Interviewer: The binder covers a largely helical surface of the ribonuclease VapC from Actinomycetes, where hydrophobic side chains lie among charged ones. It is a nanobody, and numbering runs sequentially along each chain.

The target is: MIVDTSAVIAILFFEPEADEFFDHLASERAVMSAASYVECSVVTDRATTDRFRRPVNPSDLRAYTRRAVDRIVTDLDILISPVTREQADLARTAHRLYGAGSGSPARLNFGDCFSYALAKDTDQPLLYKGTDFDHTDVRIFRR

The starting binder is: DVQLQASGGGSVQAGGSLRLSCVASQNVLNFLEMGWYRQVPGSQRERVALISDFGAYYAGSVEGRFTISRDNAKNSIYLQMNNLKPEDSAVYYCRADSKRRYWGQGTQVTVSS

Structure prediction before any mutation:
Amino acid sequence: MIVDTSAVIAILFFEPEADEFFDHLASERAVMSAASYVECSVVTDRATTDRFRRPVNPSDLRAYTRRAVDRIVTDLDILISPVTREQADLARTAHRLYGAGSGSPARLNFGDCFSYALAKDTDQPLLYKGTDFDHTDVRIFRR
Amino acid sequence: DVQLQASGGGSVQAGGSLRLSCVASQNVLNFLEMGWYRQVPGSQRERVALISDFGAYYAGSVEGRFTISRDNAKNSIYLQMNNLKPEDSAVYYCRADSKRRYWGQGTQVTVSS
């Protein structure tokens, strides 16, 4: 299966979907676009500390956000796939058809387009949070 | 394989305190996440508190009353439960996540009015 940034972030931030996403990622071979992997770090660098109860040493939270992404990737054996020229072309098409300003209810952002592209290029279902990809032609990883 | 042993349950009056302990068979830093769930008969297990290298989470119903912590030297996590209420009565389970999800056996907490 292909895993979107939103699924990894849900685990990291203790979101309601986290337990279900963990179970899928622990039982299935998962691949993530290198672009989505970068997006994981961008999102966690921007995260507010309001969403997390700090451990006994709260200064460690800021030092470990990127390490936390890498812990999930390593522990769940998520393969990071490079972005190919073919995937870049698919991402450009995804943005035209489903991106913000396209008129589509999907409203895919920049990072979403690479999750879409990898899923289409490999013909694999996509694991994600929310509804944006529901309005695209990508196969959805069933729960 | 991973083994988790929970203890420290018991009976207390409302307003009382208890401390739950969970001892893991390996270093608690080897887990992506550990925490506590609770279950009342006939209901699903619900989240109580979680801890990872990234931070801690508390369910809204226990926020400000419960504190999760780790002691790496003892391969343990703890749940300090203060100002206990009858609705906190449940079986409490320790959970640890790594490459897969592991559960300990439960420990009963009973809070009387």

How do they meet?

Designer: Binder L32 rests against target F22, R71 and I72, while CDR2 covers target L12 and F14. Binder R47, R95 and R101 form salt bridges with target D19. All structures and binding outcomes here are computational predictions, not measurements.

Interviewer: Each trial is compared with the template, the leading design so far. What comes of F to W at position 31 and K to L at position 99?

Designer: The variant ranks far lower. In CDR1, F31 hydrogen-bonds through its backbone to target R71, while K99 in CDR3 only grazes the target. The mutant has no reliable pose, so the contacts offer no explanation.

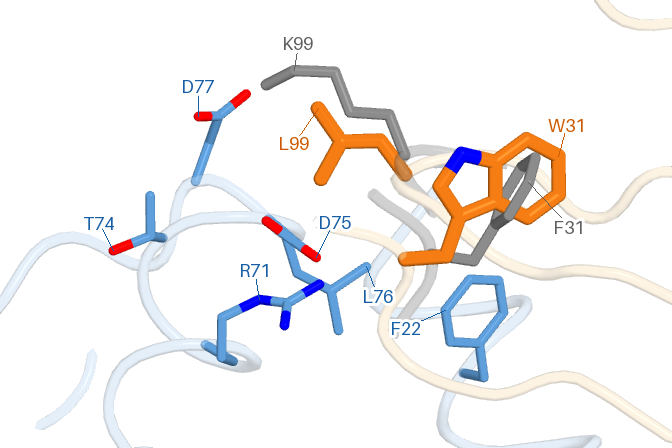
Mutations at 31 and 99 on the template's pose near target R71 and D75, with old side chains gray, new ones orange and target residues blue. In every panel, a dashed line is a polar contact in that particular model; the discussion ignores those that don't recur across predictions.

Interviewer: And F to I at position 31, with R to L at position 101?

Designer: That is predicted to bind far worse, with no dependable placement. R101 in CDR3 lies against target F22 and forms salt bridges with D19 and D23. Leucine cannot pair with those acids, which may contribute.

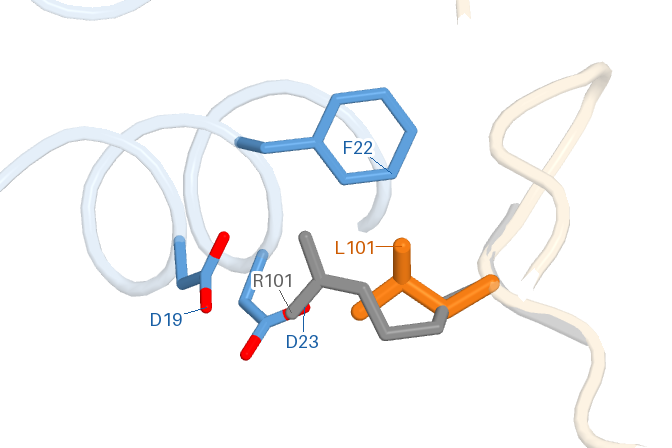
R to L at position 101, overlaid on the template's pose by target D19, F22 and D23.

Interviewer: How about F to L at position 54 and K to D at position 99?

Designer: It ranks worse, and the pose changes. F54 in CDR2 contacts target L12, F52 and A68, whereas leucine meets F52, D60, L61 and Y64. Binder D99 makes no lasting contact. Perhaps the aromatic ring helps seat CDR2.

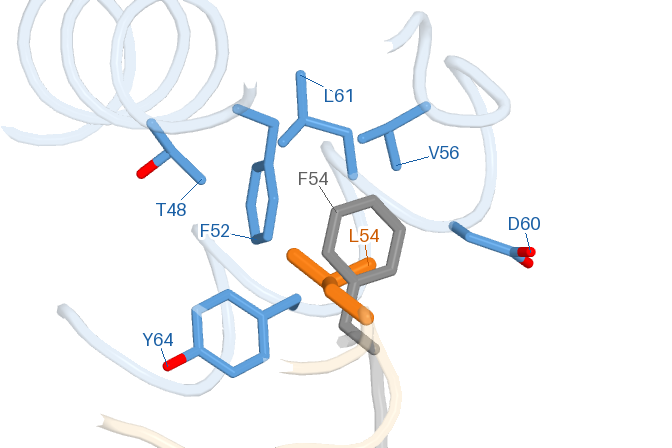
F to L at position 54, with the old binder overlaid on the new pose by target F52, L61 and Y64.

Interviewer: What about K to N at position 99 and R to A at position 101?

Designer: The pair ranks far lower and cannot be placed with confidence. K99 has little contact to lose, so I suspect alanine, which lacks the reach and charge to engage target D19 and D23.

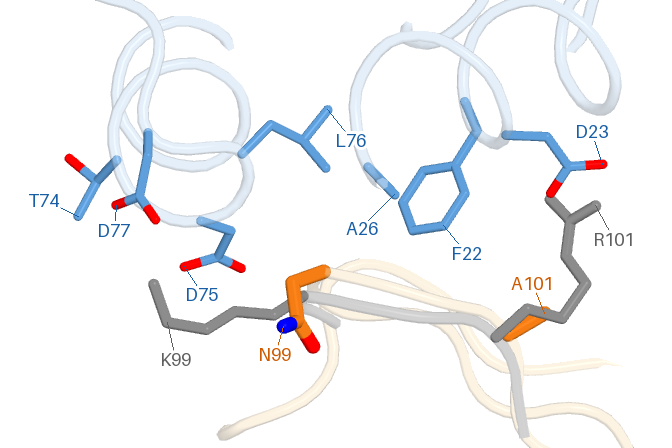
Mutations at 99 and 101 on the template's pose near target F22, D23 and D75.

Interviewer: Take N to Y at position 30 and F to D at position 31.

Designer: Predicted binding is far worse. Both original residues sit by target R71, N30 only brushing it. Aspartate might seem to suit an arginine, but no trustworthy pose emerges, and the cause is unclear.

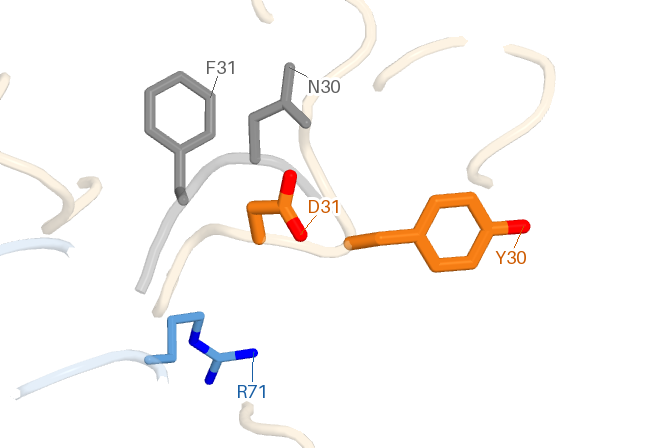
Mutations at 30 and 31 beside target R71.

Interviewer: What does S to Y at position 52 do, alongside R to H at position 101?

Designer: It ranks far worse, again without a credible pose. Tyrosine adds bulk where serine just skims target F14, and the shorter, mostly neutral histidine is unlikely to keep arginine's salt bridges. Either could matter.

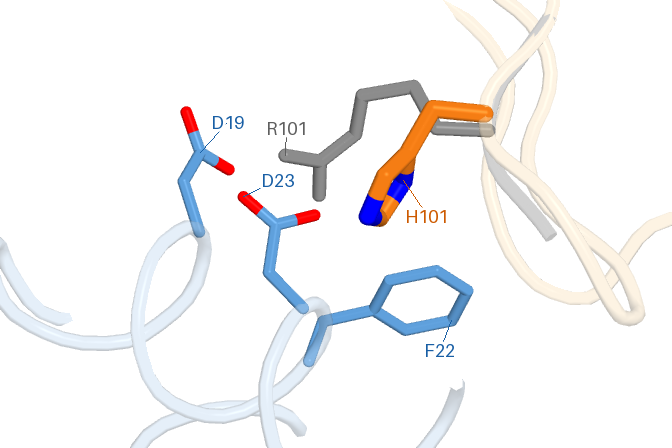
R to H at position 101, overlaid on the template's pose by target D19, F22 and D23.

Interviewer: And S to N at position 52, with F to Y at position 54?

Designer: This ranks higher, and both mutations enter the template. N52 hydrogen-bonds to the backbone of target L12 and rests on F14. Y54 keeps L12 and trades target F52 and A68 for F13, A47 and T65. Binder F31 loses its hydrogen bond, but a polar anchor beside an aromatic ring plausibly suits this patch, which offers both exposed backbone and hydrophobic side chains.

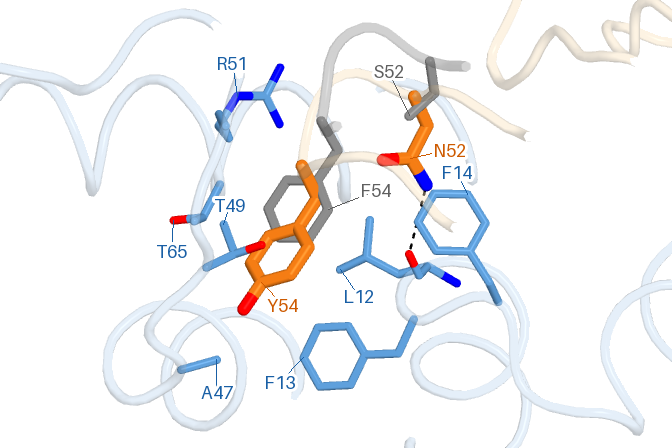
Mutations at 52 and 54 near target L12, F13, F14 and T65.

Interviewer: How do N to S at position 30 and Y to D at position 58 fare?

Designer: They rank lower. S30 gains a backbone hydrogen bond to target R71, and D58 forms a salt bridge with target R53, where tyrosine had no steady contact. However, binder D53 loses its salt bridge to target R67, and binder Y54 leaves target F13. Those losses may outweigh the gains.

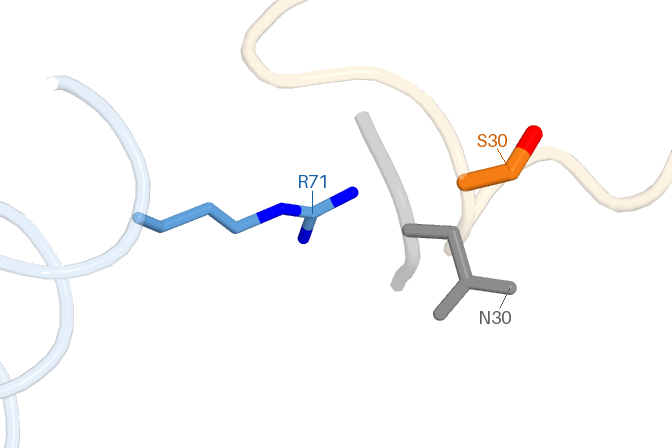
N to S at position 30 beside target R71.

Interviewer: Consider L to I at position 32 and G to I at position 55.

Designer: The variant is predicted to bind better and becomes the template. I32 keeps leucine's partners, target F22, R71, I72, D75 and L76. Where glycine hardly reached the target, I55 nestles against F13, F14, R53 and R54. Binder N30 also gains a hydrogen bond to R71. Added hydrophobic burial at 55 is a likely reason, though neither mutation is tested alone.

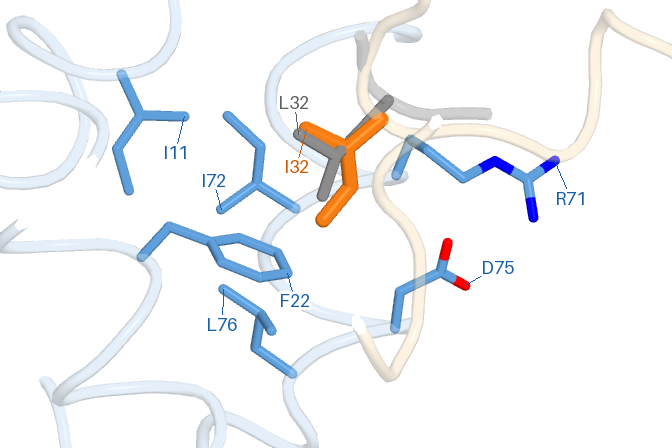
L to I at position 32 among target F22, R71, I72 and L76.

Interviewer: What follows from N to L at position 52 and I to V at position 55?

Designer: The design ranks far lower, with no convincing pose. Leucine's side chain cannot hydrogen-bond to the backbone of target L12, and valine offers less surface to F13 and F14, so both may loosen CDR2.

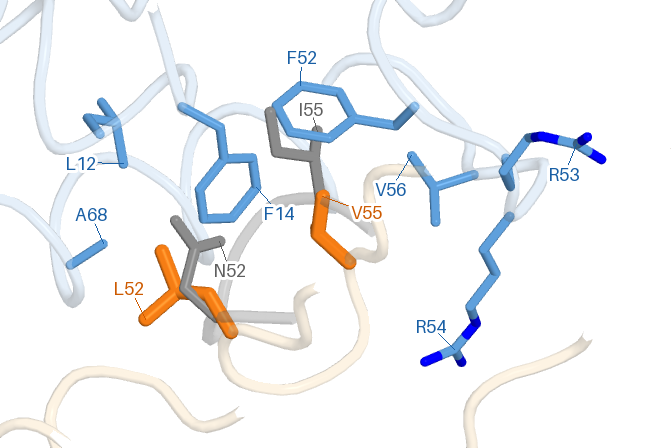
Mutations at 52 and 55 near target L12, F14, R53 and R54.

Interviewer: And N to R at position 30, with A to L at position 56?

Designer: That ranks worse. R30 loses the hydrogen bond to target R71 and brings a like charge near it. A56 pairs backbone to backbone with target R54, while L56 merely brushes F14. The larger side chain may disturb that pairing.

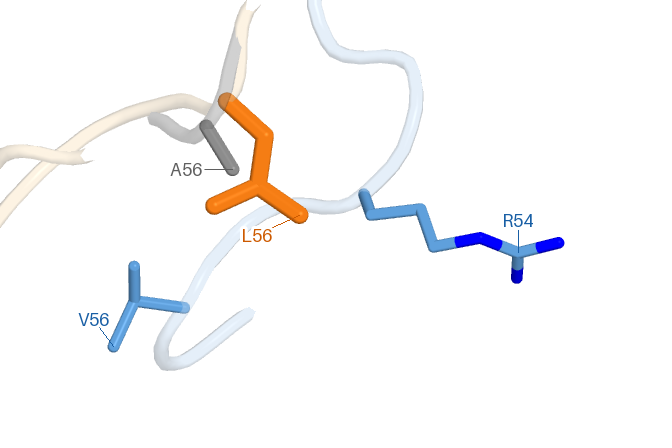
A to L at position 56 near target R54 and V56.

Interviewer: What about N to V at position 52 and K to V at position 99?

Designer: It is predicted to bind far worse, and its placement is uncertain. Valine lacks the amide that anchors N52 to target L12, and is short beside K99, which now reaches target D75. The blame cannot be divided.

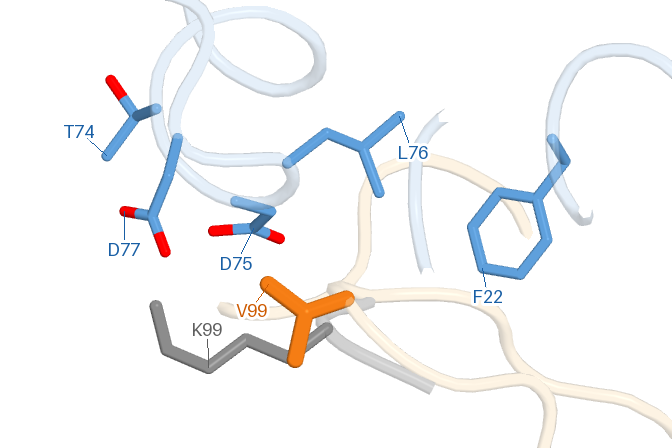
K to V at position 99, overlaid on the template's pose near target F22 and D75.

Interviewer: How does S to G at position 98 go with R to V at position 101?

Designer: The design ranks lower. Position 98 touches the target only lightly either way. V101 still meets target F22, but the salt bridges to D19 and D23 vanish, suggesting that hydrophobic contact alone is insufficient here.

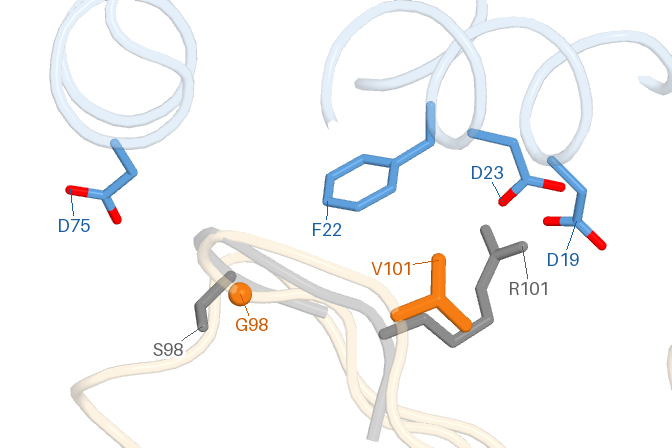
Mutations at 98 and 101 near target D19, F22, D23 and D75.

Interviewer: Suppose we take I to F at position 55 and R to K at position 101.

Designer: That ranks far worse. F55 contacts target L12, F13 and F14 but gives up R53 and R54. K101 keeps both salt bridges yet loses target F22. Shape seems to matter at one or both positions, even with hydrophobicity and charge preserved.

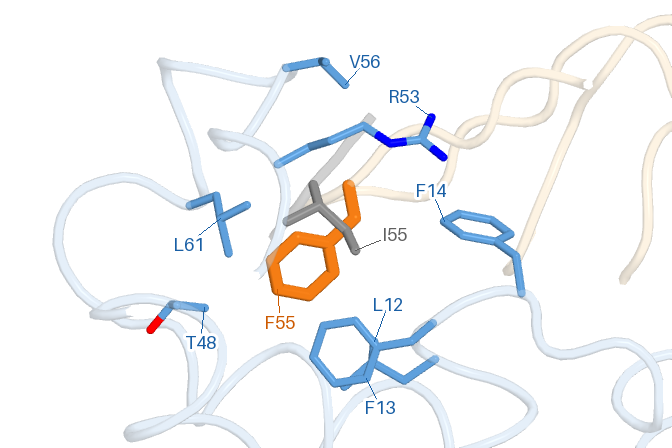
I to F at position 55 among target L12, F13, F14 and R53.

Interviewer: And N to Q at position 30, with N to Y at position 52?

Designer: Predicted binding is far worse. Q30 still bonds to target R71, through backbone. Y52 touches target F14, A68 and R71 but drops the hydrogen bond to L12, and binder Y54 loses target L12 and F13. The bulky ring may displace its neighbor.

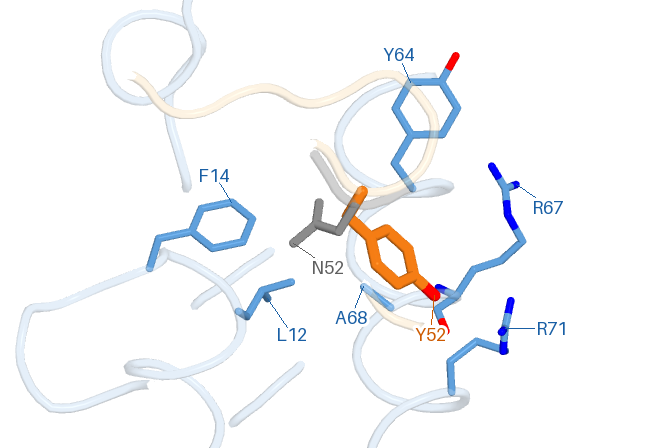
N to Y at position 52 among target L12, F14, A68 and R71.

Interviewer: What happens with E to N at position 33 and S to T at position 98?

Designer: It ranks about the same, so the template stays. N33 keeps target F14, removes a negative charge near D19 and hydrogen-bonds to the backbone of I11. T98 turns a glancing contact with target D75 into a hydrogen bond. Binder I32 loses target F22, however, which may offset these gains.

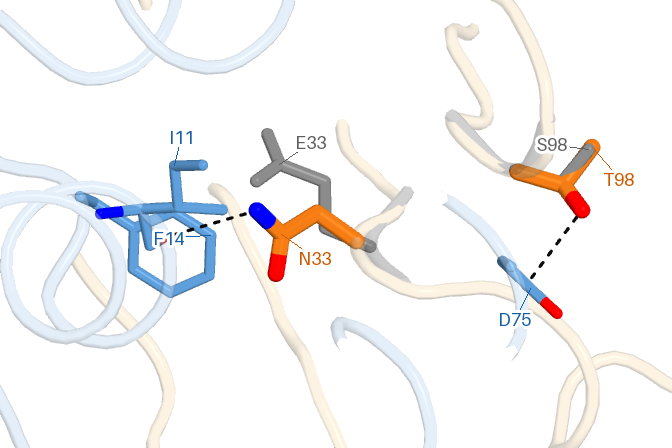
Mutations at 33 and 98 near target I11, F14 and D75.

Interviewer: Which design comes out best overall?

Designer: The one carrying I32, N52, Y54 and I55. It ranks far higher than the start, with a confidently predicted interface.

Its sequence is: DVQLQASGGGSVQAGGSLRLSCVASQNVLNFIEMGWYRQVPGSQRERVALINDYIAYYAGSVEGRFTISRDNAKNSIYLQMNNLKPEDSAVYYCRADSKRRYWGQGTQVTVSS

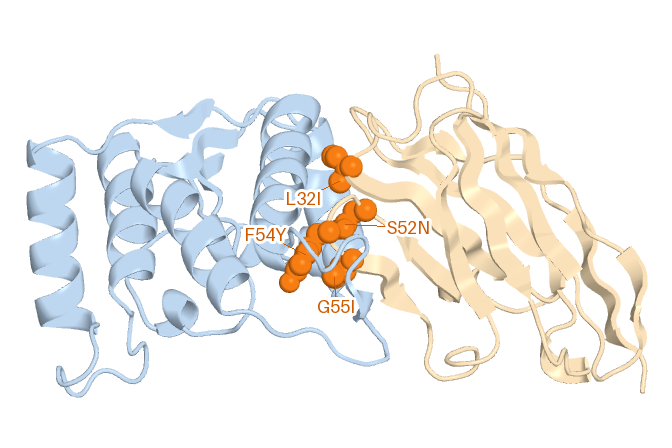
The final complex, with the target pale blue, the binder pale orange and changed side chains as orange spheres.

Interviewer: So what does this target want from a binder?

Designer: The predictions favor a close CDR2 fit around target L12, F13 and F14: a compact hydrogen-bonding amide at binder position 52, an aromatic ring at 54 and isoleucine at 55. A small residue at 56 appears to suit backbone pairing with target R54. Position 32 supplies a branched hydrophobic side chain for target F22, I72 and L76, and arginine at 101 combines contact with F22 and salt bridges to D19 and D23.

They disfavor hydrophobic or bulky residues at 52 and replacements for binder F31 or R101, and extra hydrogen bonds do not guarantee a higher rank. Since the mutations all come in pairs, each single-position preference remains an inference.